User: My target is the cell filamentation protein Fic: MASHINTDIIFYSSPNGNIRVEVLYENETFWLTQKRMAELFGVEVNTINYHLKEIFKSGELQEDRTIRKIRTTAEDGKKYLTSFYNLDAIIAVGYRVNSFQATQFRIWATAVLREFGIKGSK

My starting design is an 87-residue minibinder: NELEKKILELIEEMEELYDEYQEKSKKSYKEYLKEKKKAKDPRKVSIKFFIKFLKSTQEFSAEFNKLAKKLKKLLKELKKERKKEAQ

This is the structural model for those sequences.
């Protein structure tokens, strides 16, 4: 077990393999970008952004204690100011994403059953 | 139709799996908030619950993906069957 997590650590695995999620380890904790949270939870970045907005709007977390902006080097070699979110944000988003995805699955399933004319007990 | 019955049962199983996962997540989040409020070092609580959340999500995803692959296959078969019947 790594006591200090590198940027190449952490994975979310499926039966078909491991998913690696790059993290920023700083101040004895980790931070993720919205893109990395989307990868971690298997959703689009706009879904992550939506949930973060709701979390801050509700006052569940404070932006100034949750977000850090850090210069990162992009694929084009240029440096950009990138927002990173702490563990509390990641946990709060994860809880909300679970409920959102369950609802999306039910909507999709209803549409599929209707499309094929499959009548269920419900 | 037996194929349609299998599809319906599989969807219901997947919905049940989501319901169980949602309930676990809700309980865990409430406990996380409670423990964080009382903790001398809230960061340790956050790390603990992040690891717990990753494990729970990994378990859910493994099972859900198995069912999703089955469902995809059955839906492809049903679509073929319906296309042949329409000819």
């Amino acid at each position: 077990m790594a006591s200090h997590i590198n940027t190449d650590i952490i994975f979310y695995s499926s039966p078909n393999g491991n998913i690696r999620v790059e993290v920023l380890y700083e101040n004895e904790t980790f931070w993720l970008t919205q893109k990395r949270m989307a990868e971690l939870f298997g959703v689009e970045v706009n879904t992550i952004n939506y949930h973060l907005k709701e979390i801050f709007k509700s006052g569940e977390l404070q932006e100034d204690r949750t977000i850090r902006k850090i210069r990162t080097t992009a694929e084009d070699g240029k440096k950009y100011l990138t927002s990173f979110y702490n563990l509390d944000a990641i946990i709060a988003v994860g809880y909300r994403v679970n409920s959102f995805q369950a609802t999306q699955f039910r909507i999709w399933a209803t549409a599929v059953l209707r499309e094929f004319g499959i009548k269920g007990s419900k | 139709n037996e194929l349609e019955k299998k599809i319906l049962e599989l969807i219901e199983e997947m919905e049940e799996l989501y319901d169980e996962y949602q309930e676990k997540s809700k309980k865990s989040y409430k406990e996380y908030l409670k423990e964080k409020k009382k903790a001398k070092d809230p960061r340790k609580v956050s790390i603990k619950f992040f690891i717990k959340f990753l494990k729970s999500t990994q378990e859910f995803s493994a099972e859900f993906n198995k069912l999703a692959k089955k469902l995809k296959k059955l839906l492809k078969e049903l679509k073929k069957e319906r296309k042949k019947e329409a000819q």

How does it sit on the target?

Reply: It lays two helices across a largely helical surface. The first runs from target I118 and L113, past F105 and R106, to Y95 and D88. The second sets binder F50 among target F30, L40, L87, I90 and I91, then runs back to W108 and F116. All structures and binding changes here are computed predictions, not observations.

User: What does E4Q+E12L+Q58N do?

Reply: Predicted binding is about the same, so the start remains the running best. Binder Q4 still touches target I118, and position 12 makes no lasting contact either way. The shorter N58 stays against target Y12 and hydrogen-bonds to the S13 backbone, largely preserving glutamine's role.

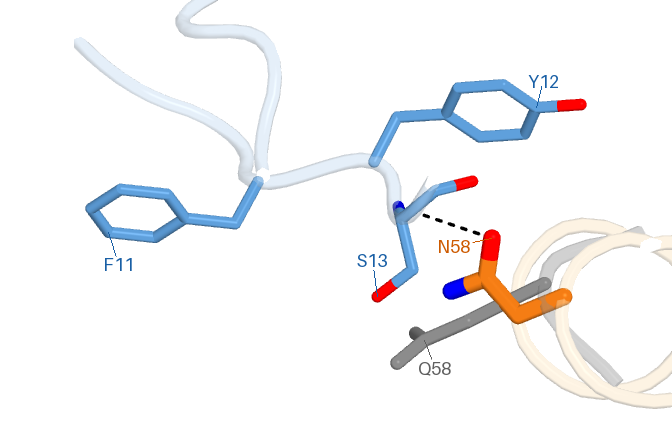
Q58N beside target Y12 and S13, with the old side chain gray, the new one orange and target residues blue. Here and below, any dashes link polar atoms that lie close in one sampled model; a bond that most other predictions lack is treated as absent in the text.

User: What about T57Y+K69Q?

Reply: This mutant performs like the start in silico and is set aside. Binder position 57 trades target Y12 for I5, exchanging one packing partner for another, while position 69 stays out of the interface.

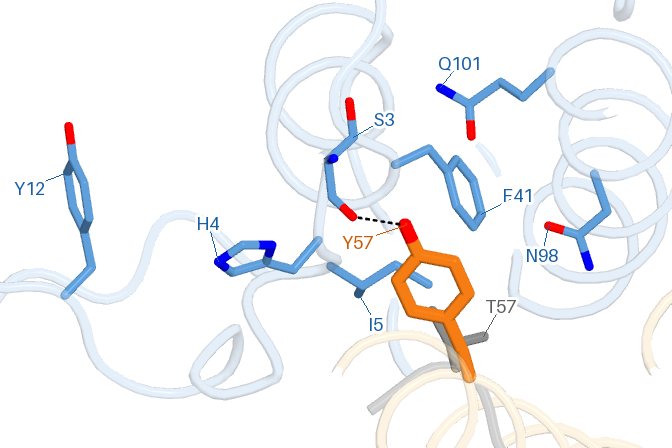
T57Y with target I5, Y12, F41 and N98.

User: And L8K+Q22E+R43N?

Reply: It is predicted to bind more tightly and becomes the running best. Binder Q22 rested on target S99 and A102; E22 hydrogen-bonds to S99 and pairs its negative charge with R106. K8 gives up leucine's contact with target L113 but hydrogen-bonds to the G120 backbone. N43 loses arginine's bond to the target N27 backbone. The new polar contacts plausibly outweigh the losses, though no edit is isolated.

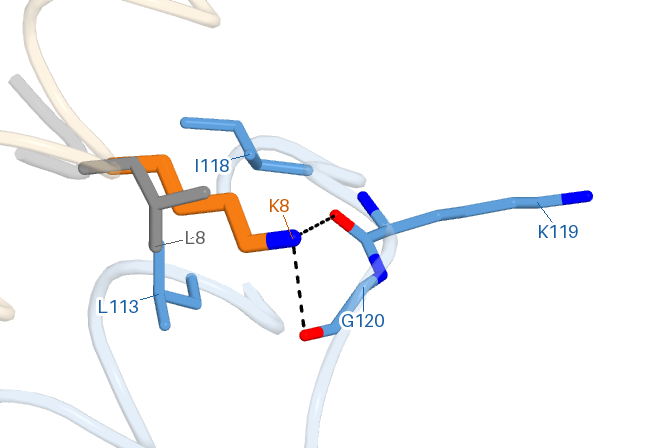
L8K near target L113, I118 and G120.

User: How does D19G+Y32F+F53M fare on that background?

Reply: Predicted binding hardly moves, and the edits are dropped. G19 loses the salt bridge to target R106, and F32 keeps target I91 but lacks the hydroxyl that bonded to D88. M53 retains target F41, exchanging G94, Y95 and N98 for I91. Neither lost polar contact seems essential, perhaps because other binder residues also engage R106 and D88.

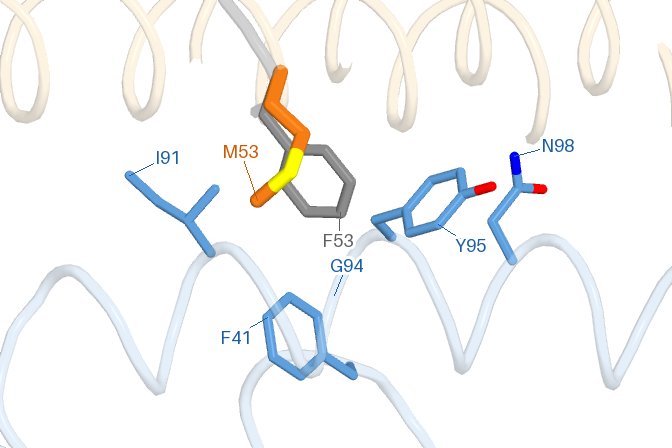
F53M among target F41, I91, G94, Y95 and N98.

User: What happens with K8F+Y29I+Y32W?

Reply: There is a large predicted loss, so the running best stands. Binder Y29 hydrogen-bonded to target E60 and covered I91, A92 and Y95; the shorter isoleucine reaches only Y95. F8 swaps its bond to the target G120 backbone for broader packing, and W32 lies against target D88 without tyrosine's hydrogen bond. Removing the well-connected Y29 is a likely cause, but all three edits sacrifice hydrogen bonding.

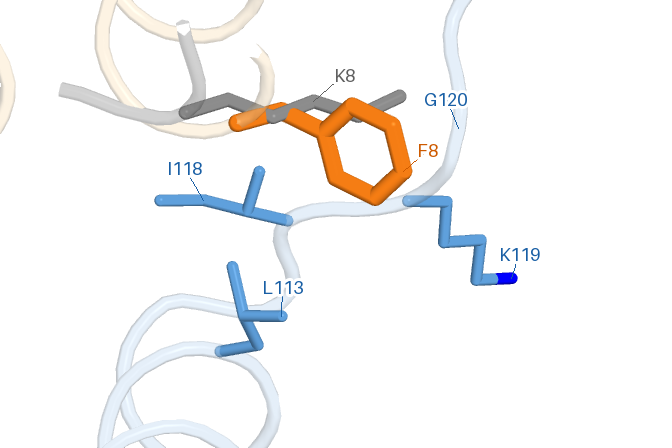
K8F beside target L113, I118, K119 and G120.

User: How about E4Q+F53Y?

Reply: It ties with the running best in silico and is not kept. Y53's hydroxyl allows hydrogen bonds to target N98 and the G94 backbone, while Q4 stays on target I118. The new bonds may only repay the cost of taking that hydroxyl out of water.

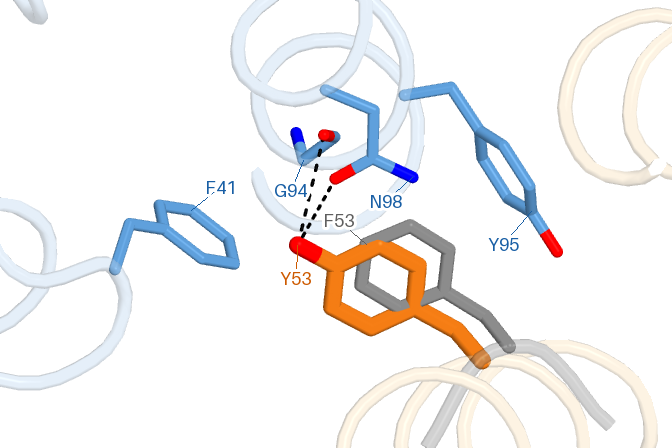
F53Y with target F41, G94, Y95 and N98.

User: What comes of E4W+S46R?

Reply: Predicted binding is essentially unchanged, so neither edit stays. R46 replaces serine's hydrogen bond to target D88 with a salt bridge. W4 moves from target I118 to F116 and G117, and binder I7 also loses I118. The contacts appear to be redistributed without net benefit.

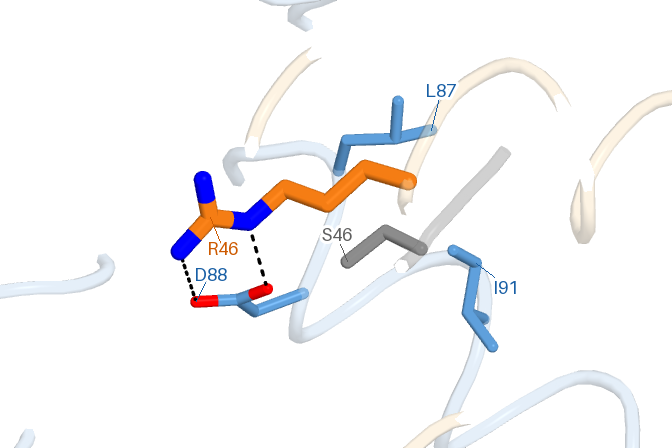
S46R beside target L87, D88 and I91.

User: And Y18I+N43E+K48E?

Reply: The prediction is level, leaving the running best in place. I18 keeps target A102 and F105 but lets go of Q101. E43 hydrogen-bonds to target T29, which asparagine only grazed, and binder position 48 has no stable partner. An aromatic ring at 18 seems dispensable in this combination.

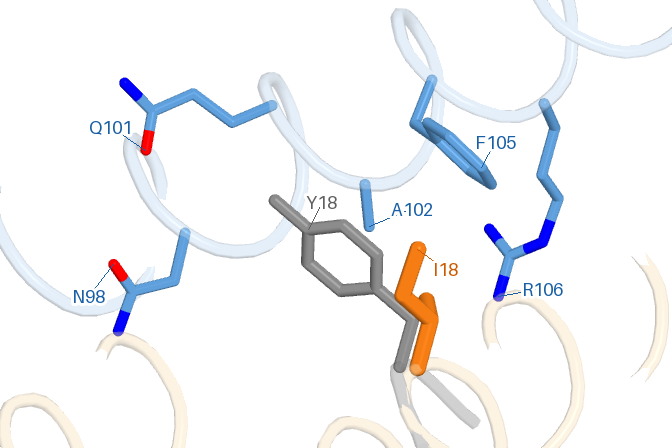
Y18I near target Q101, A102 and F105.

User: What about M14I+Y18I+L71Y?

Reply: This mutant is predicted to bind far more weakly and is discarded. I14 still meets target F105, and Y71 now reaches that ring as well as W108. Binder I18 lies on target A102 and R106, having lost F105, as has binder E15. Since Y18I was tolerated before, suspicion falls on the branched I14, the larger Y71 or the combination, which may disturb packing around F105.

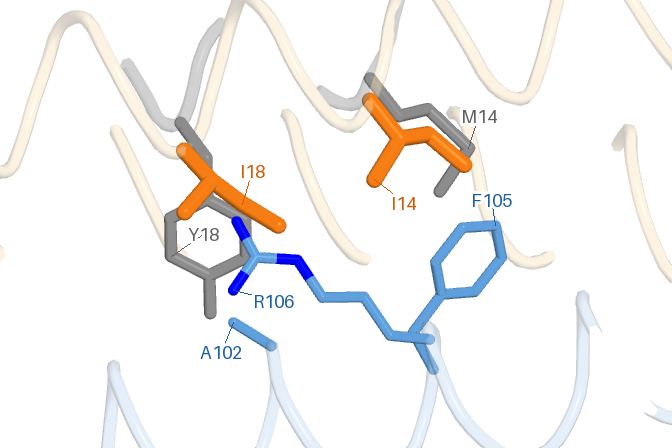
Y18I and M14I with target A102, F105 and R106, the old binder laid onto the new pose.

User: What does Y18L+Y32W+T57R do?

Reply: It is predicted to strengthen binding, and all three edits join the running best. Binder T57 had no steady partner, whereas the long arginine reaches target F41 and hydrogen-bonds to its backbone and to N98. L18 keeps target A102 and F105, trading Q101 for R106. W32 covers target D88 and I91 without the old hydrogen bond. Arginine's reach is an attractive explanation, though the edits share the credit. W32's presence here also suggests it did not cause the earlier large loss alone.

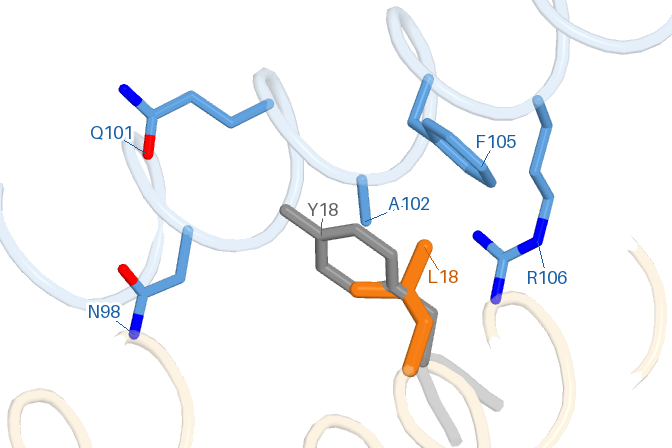
Y18L among target Q101, A102, F105 and R106.

User: How does I7A+L18F+F53Y compare?

Reply: There is no appreciable predicted change, and nothing is carried forward. The small A7 scarcely reaches target I118, while F18 exchanges target R106 for Q101. Y53 again bonds to target N98 and the G94 backbone, again without evident benefit.

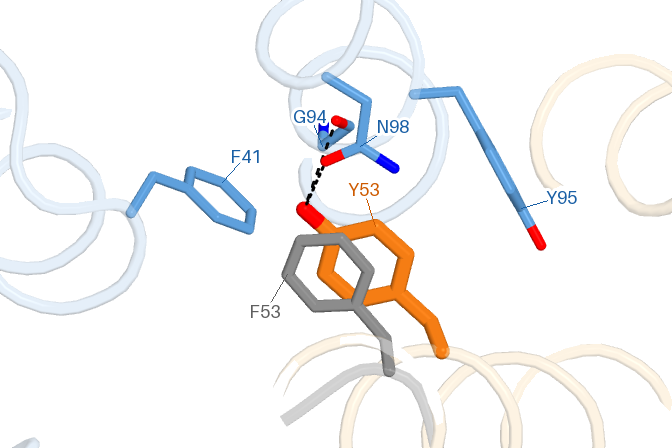
F53Y beside target G94, Y95 and N98.

User: And S25D+F53E+F64M?

Reply: Predicted binding holds about steady, so the running best is unchanged. E53 gives up all of phenylalanine's packing on target F41, G94, Y95 and N98. Meanwhile, D25 gains a hydrogen bond to target N98, binder R57 gains one to Q101, and M64 stays on target F105. Either these bonds compensate, or binder F53 matters less than its contacts suggest.

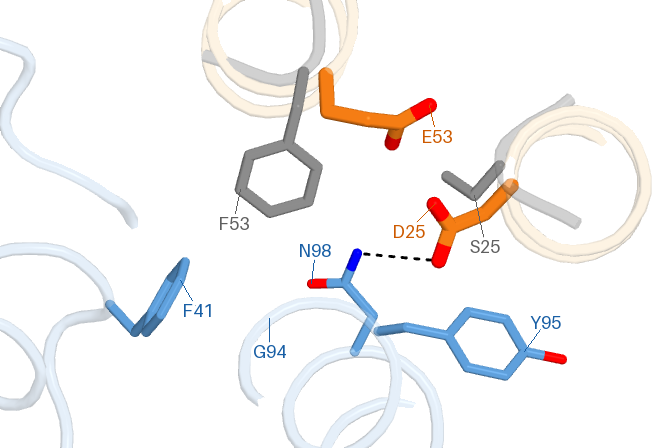
F53E and S25D with target F41, G94, Y95 and N98.

User: What happens with E15Y+L18M+E22D?

Reply: It underperforms in silico and is dropped. Y15 spreads over target F105, R106 and A109, where glutamate made little contact. However, M18 loses target R106, and the shorter D22 bonds to target S99 instead of forming the R106 salt bridge. Losing that charge pair may be the cost, which fits the predicted gain when E22 arrived.

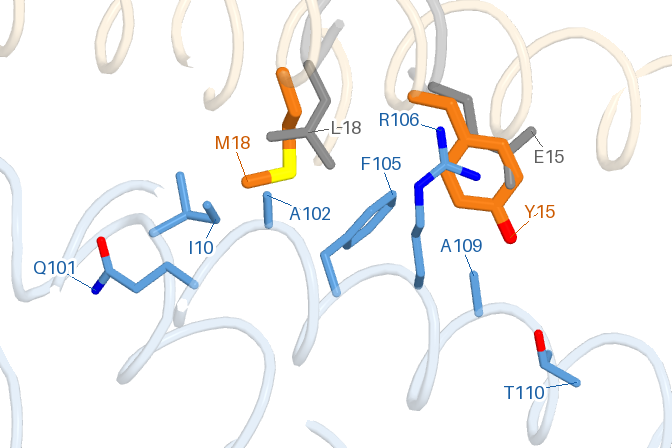
L18M and E15Y near target A102, F105, R106 and A109.

User: How about I7Y+I11W+S28L?

Reply: Predicted binding is much weaker, so these edits go no further. Binder I7 and I11 rested on target I118 and L113, and binder S28 hydrogen-bonded to Y95. The mutant cannot be placed reliably, so its contacts are unknown. The large rings may not fit where the isoleucines did, and leucine has no hydroxyl to replace serine's.

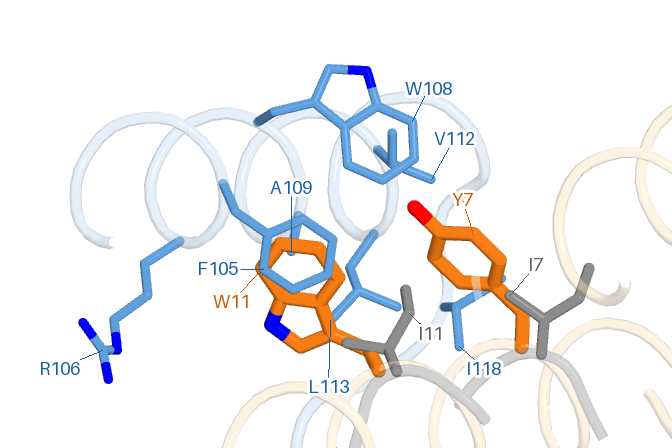
I11W and I7Y with target A109, L113 and I118, the mutant laid onto the earlier design's pose.

User: What about M14D+F64H+L75F?

Reply: It is predicted to weaken binding greatly and is rejected. D14 and H64 still touch target F105, but they put a charge and a polar ring where hydrophobic side chains were. F75 keeps target W108 and V112 but loses F116, and binder L71 loses W108. Burying polar groups against F105 is probably costly, and the disturbed packing nearby may add to that.

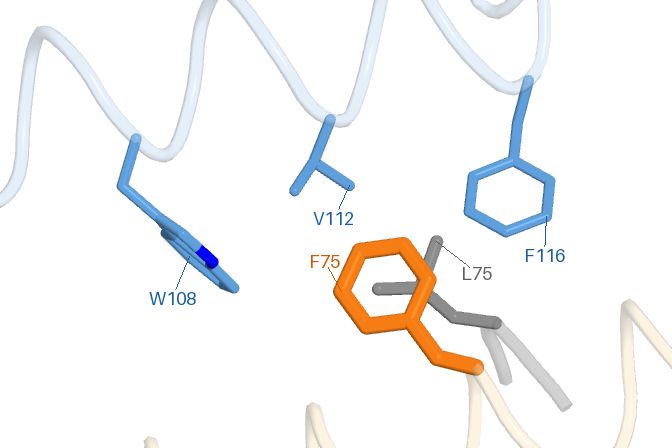
L75F beside target W108, V112 and F116.

User: And I47M+L54M?

Reply: This pair outperforms the running best in silico and takes its place. Binder I47 touched only target L87, while M47 also reaches T29 and F30. M54 settles onto target L40, which leucine merely brushed. Long, flexible methionines seem to fill out the hydrophobic patch around binder F50, although their separate contributions are unknown.

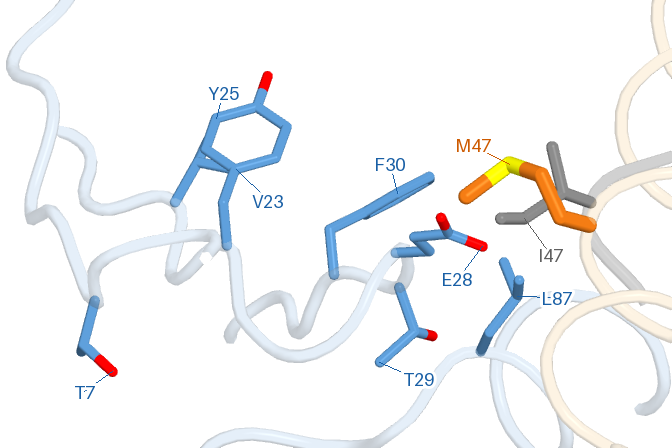
I47M with target T29, F30 and L87.

User: What does K26E+S61G do?

Reply: Predicted binding stays much the same, and the pair is left out. E26 leans on target Y95 more than lysine did, and G61 only skims target Y12 from a position that had no stable contact. Both sites look peripheral.

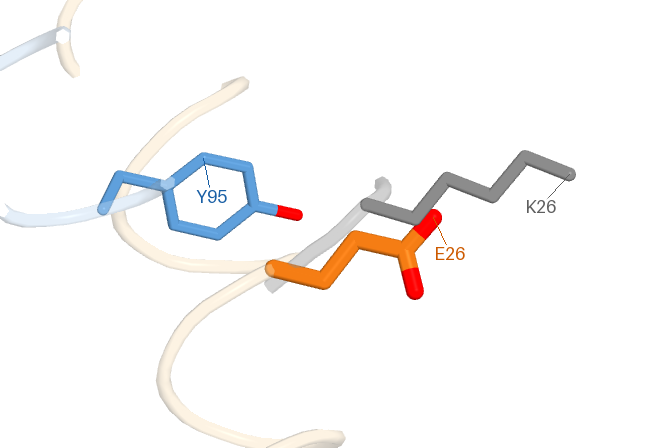
K26E beside target Y95.

User: How does K36R+F53W+R82Y fare?

Reply: It is predicted to bind more weakly and is not adopted. R36 keeps the salt bridge to target D88 but loses lysine's packing there. W53 holds target F41 and G94 while losing Y95 and N98, and Y82 preserves arginine's contacts with target F116. Since E53 shed more packing without a net penalty, lost contacts at 53 explain little. Tryptophan's bulk may intrude, as binder S25 also leaves Y95, but the other edits could be responsible.

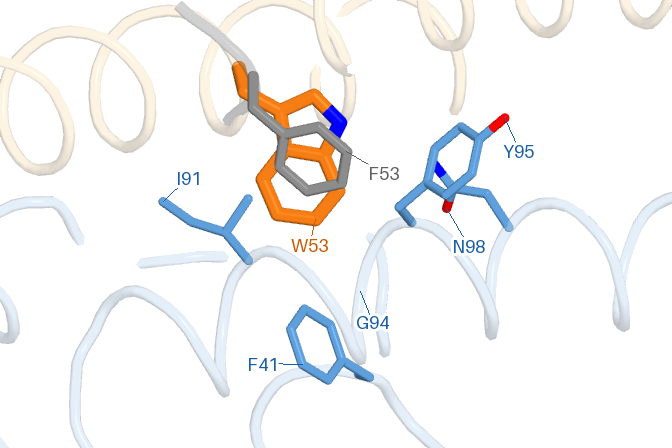
F53W among target F41, G94, Y95 and N98.

User: Which design is best overall?

Reply: The one carrying L8K+Y18L+Q22E+Y32W+R43N+I47M+L54M+T57R, which is predicted to bind far more tightly than the start, with a confidently modelled interface.

Its sequence is: NELEKKIKELIEEMEELLDEYEEKSKKSYKEWLKEKKKAKDPNKVSMKFFIKFMKSRQEFSAEFNKLAKKLKKLLKELKKERKKEAQ

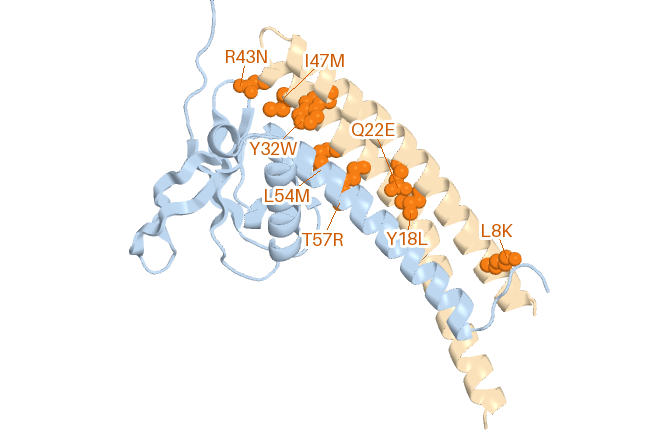
The final complex, with the target pale blue, the binder pale orange and side chains that differ from the start as orange spheres.

User: So what does this target want from a binder?

Reply: The predictions favor well-fitted hydrophobic packing supported by long polar side chains, though grouped edits make each position's role an inference. Binder F50, flanked by flexible M47 and M54, covers the target patch around F30, L40 and L87. Nonpolar binder M14, L18 and F64 surround target F105, while aliphatic I7, I11, L71 and L75 meet the target stretch from W108 to I118.

Among polar contacts, they favor binder glutamate at 22 for target R106, arginine at 57 for target N98 and the F41 backbone, and tyrosine at 29 for target E60 and the surface beside it. Binder W32, K36 and S46 gather around target D88.

They disfavor mutants that put polar residues at binder 14 and 64, place large rings at 7 and 11, combine isoleucines at 14 and 18 with tyrosine at 71, or shorten E22 or Y29. Binder 53 tolerates several chemistries, with tryptophan doubtful, and extra hydrogen bonds there bring no evident predicted gain.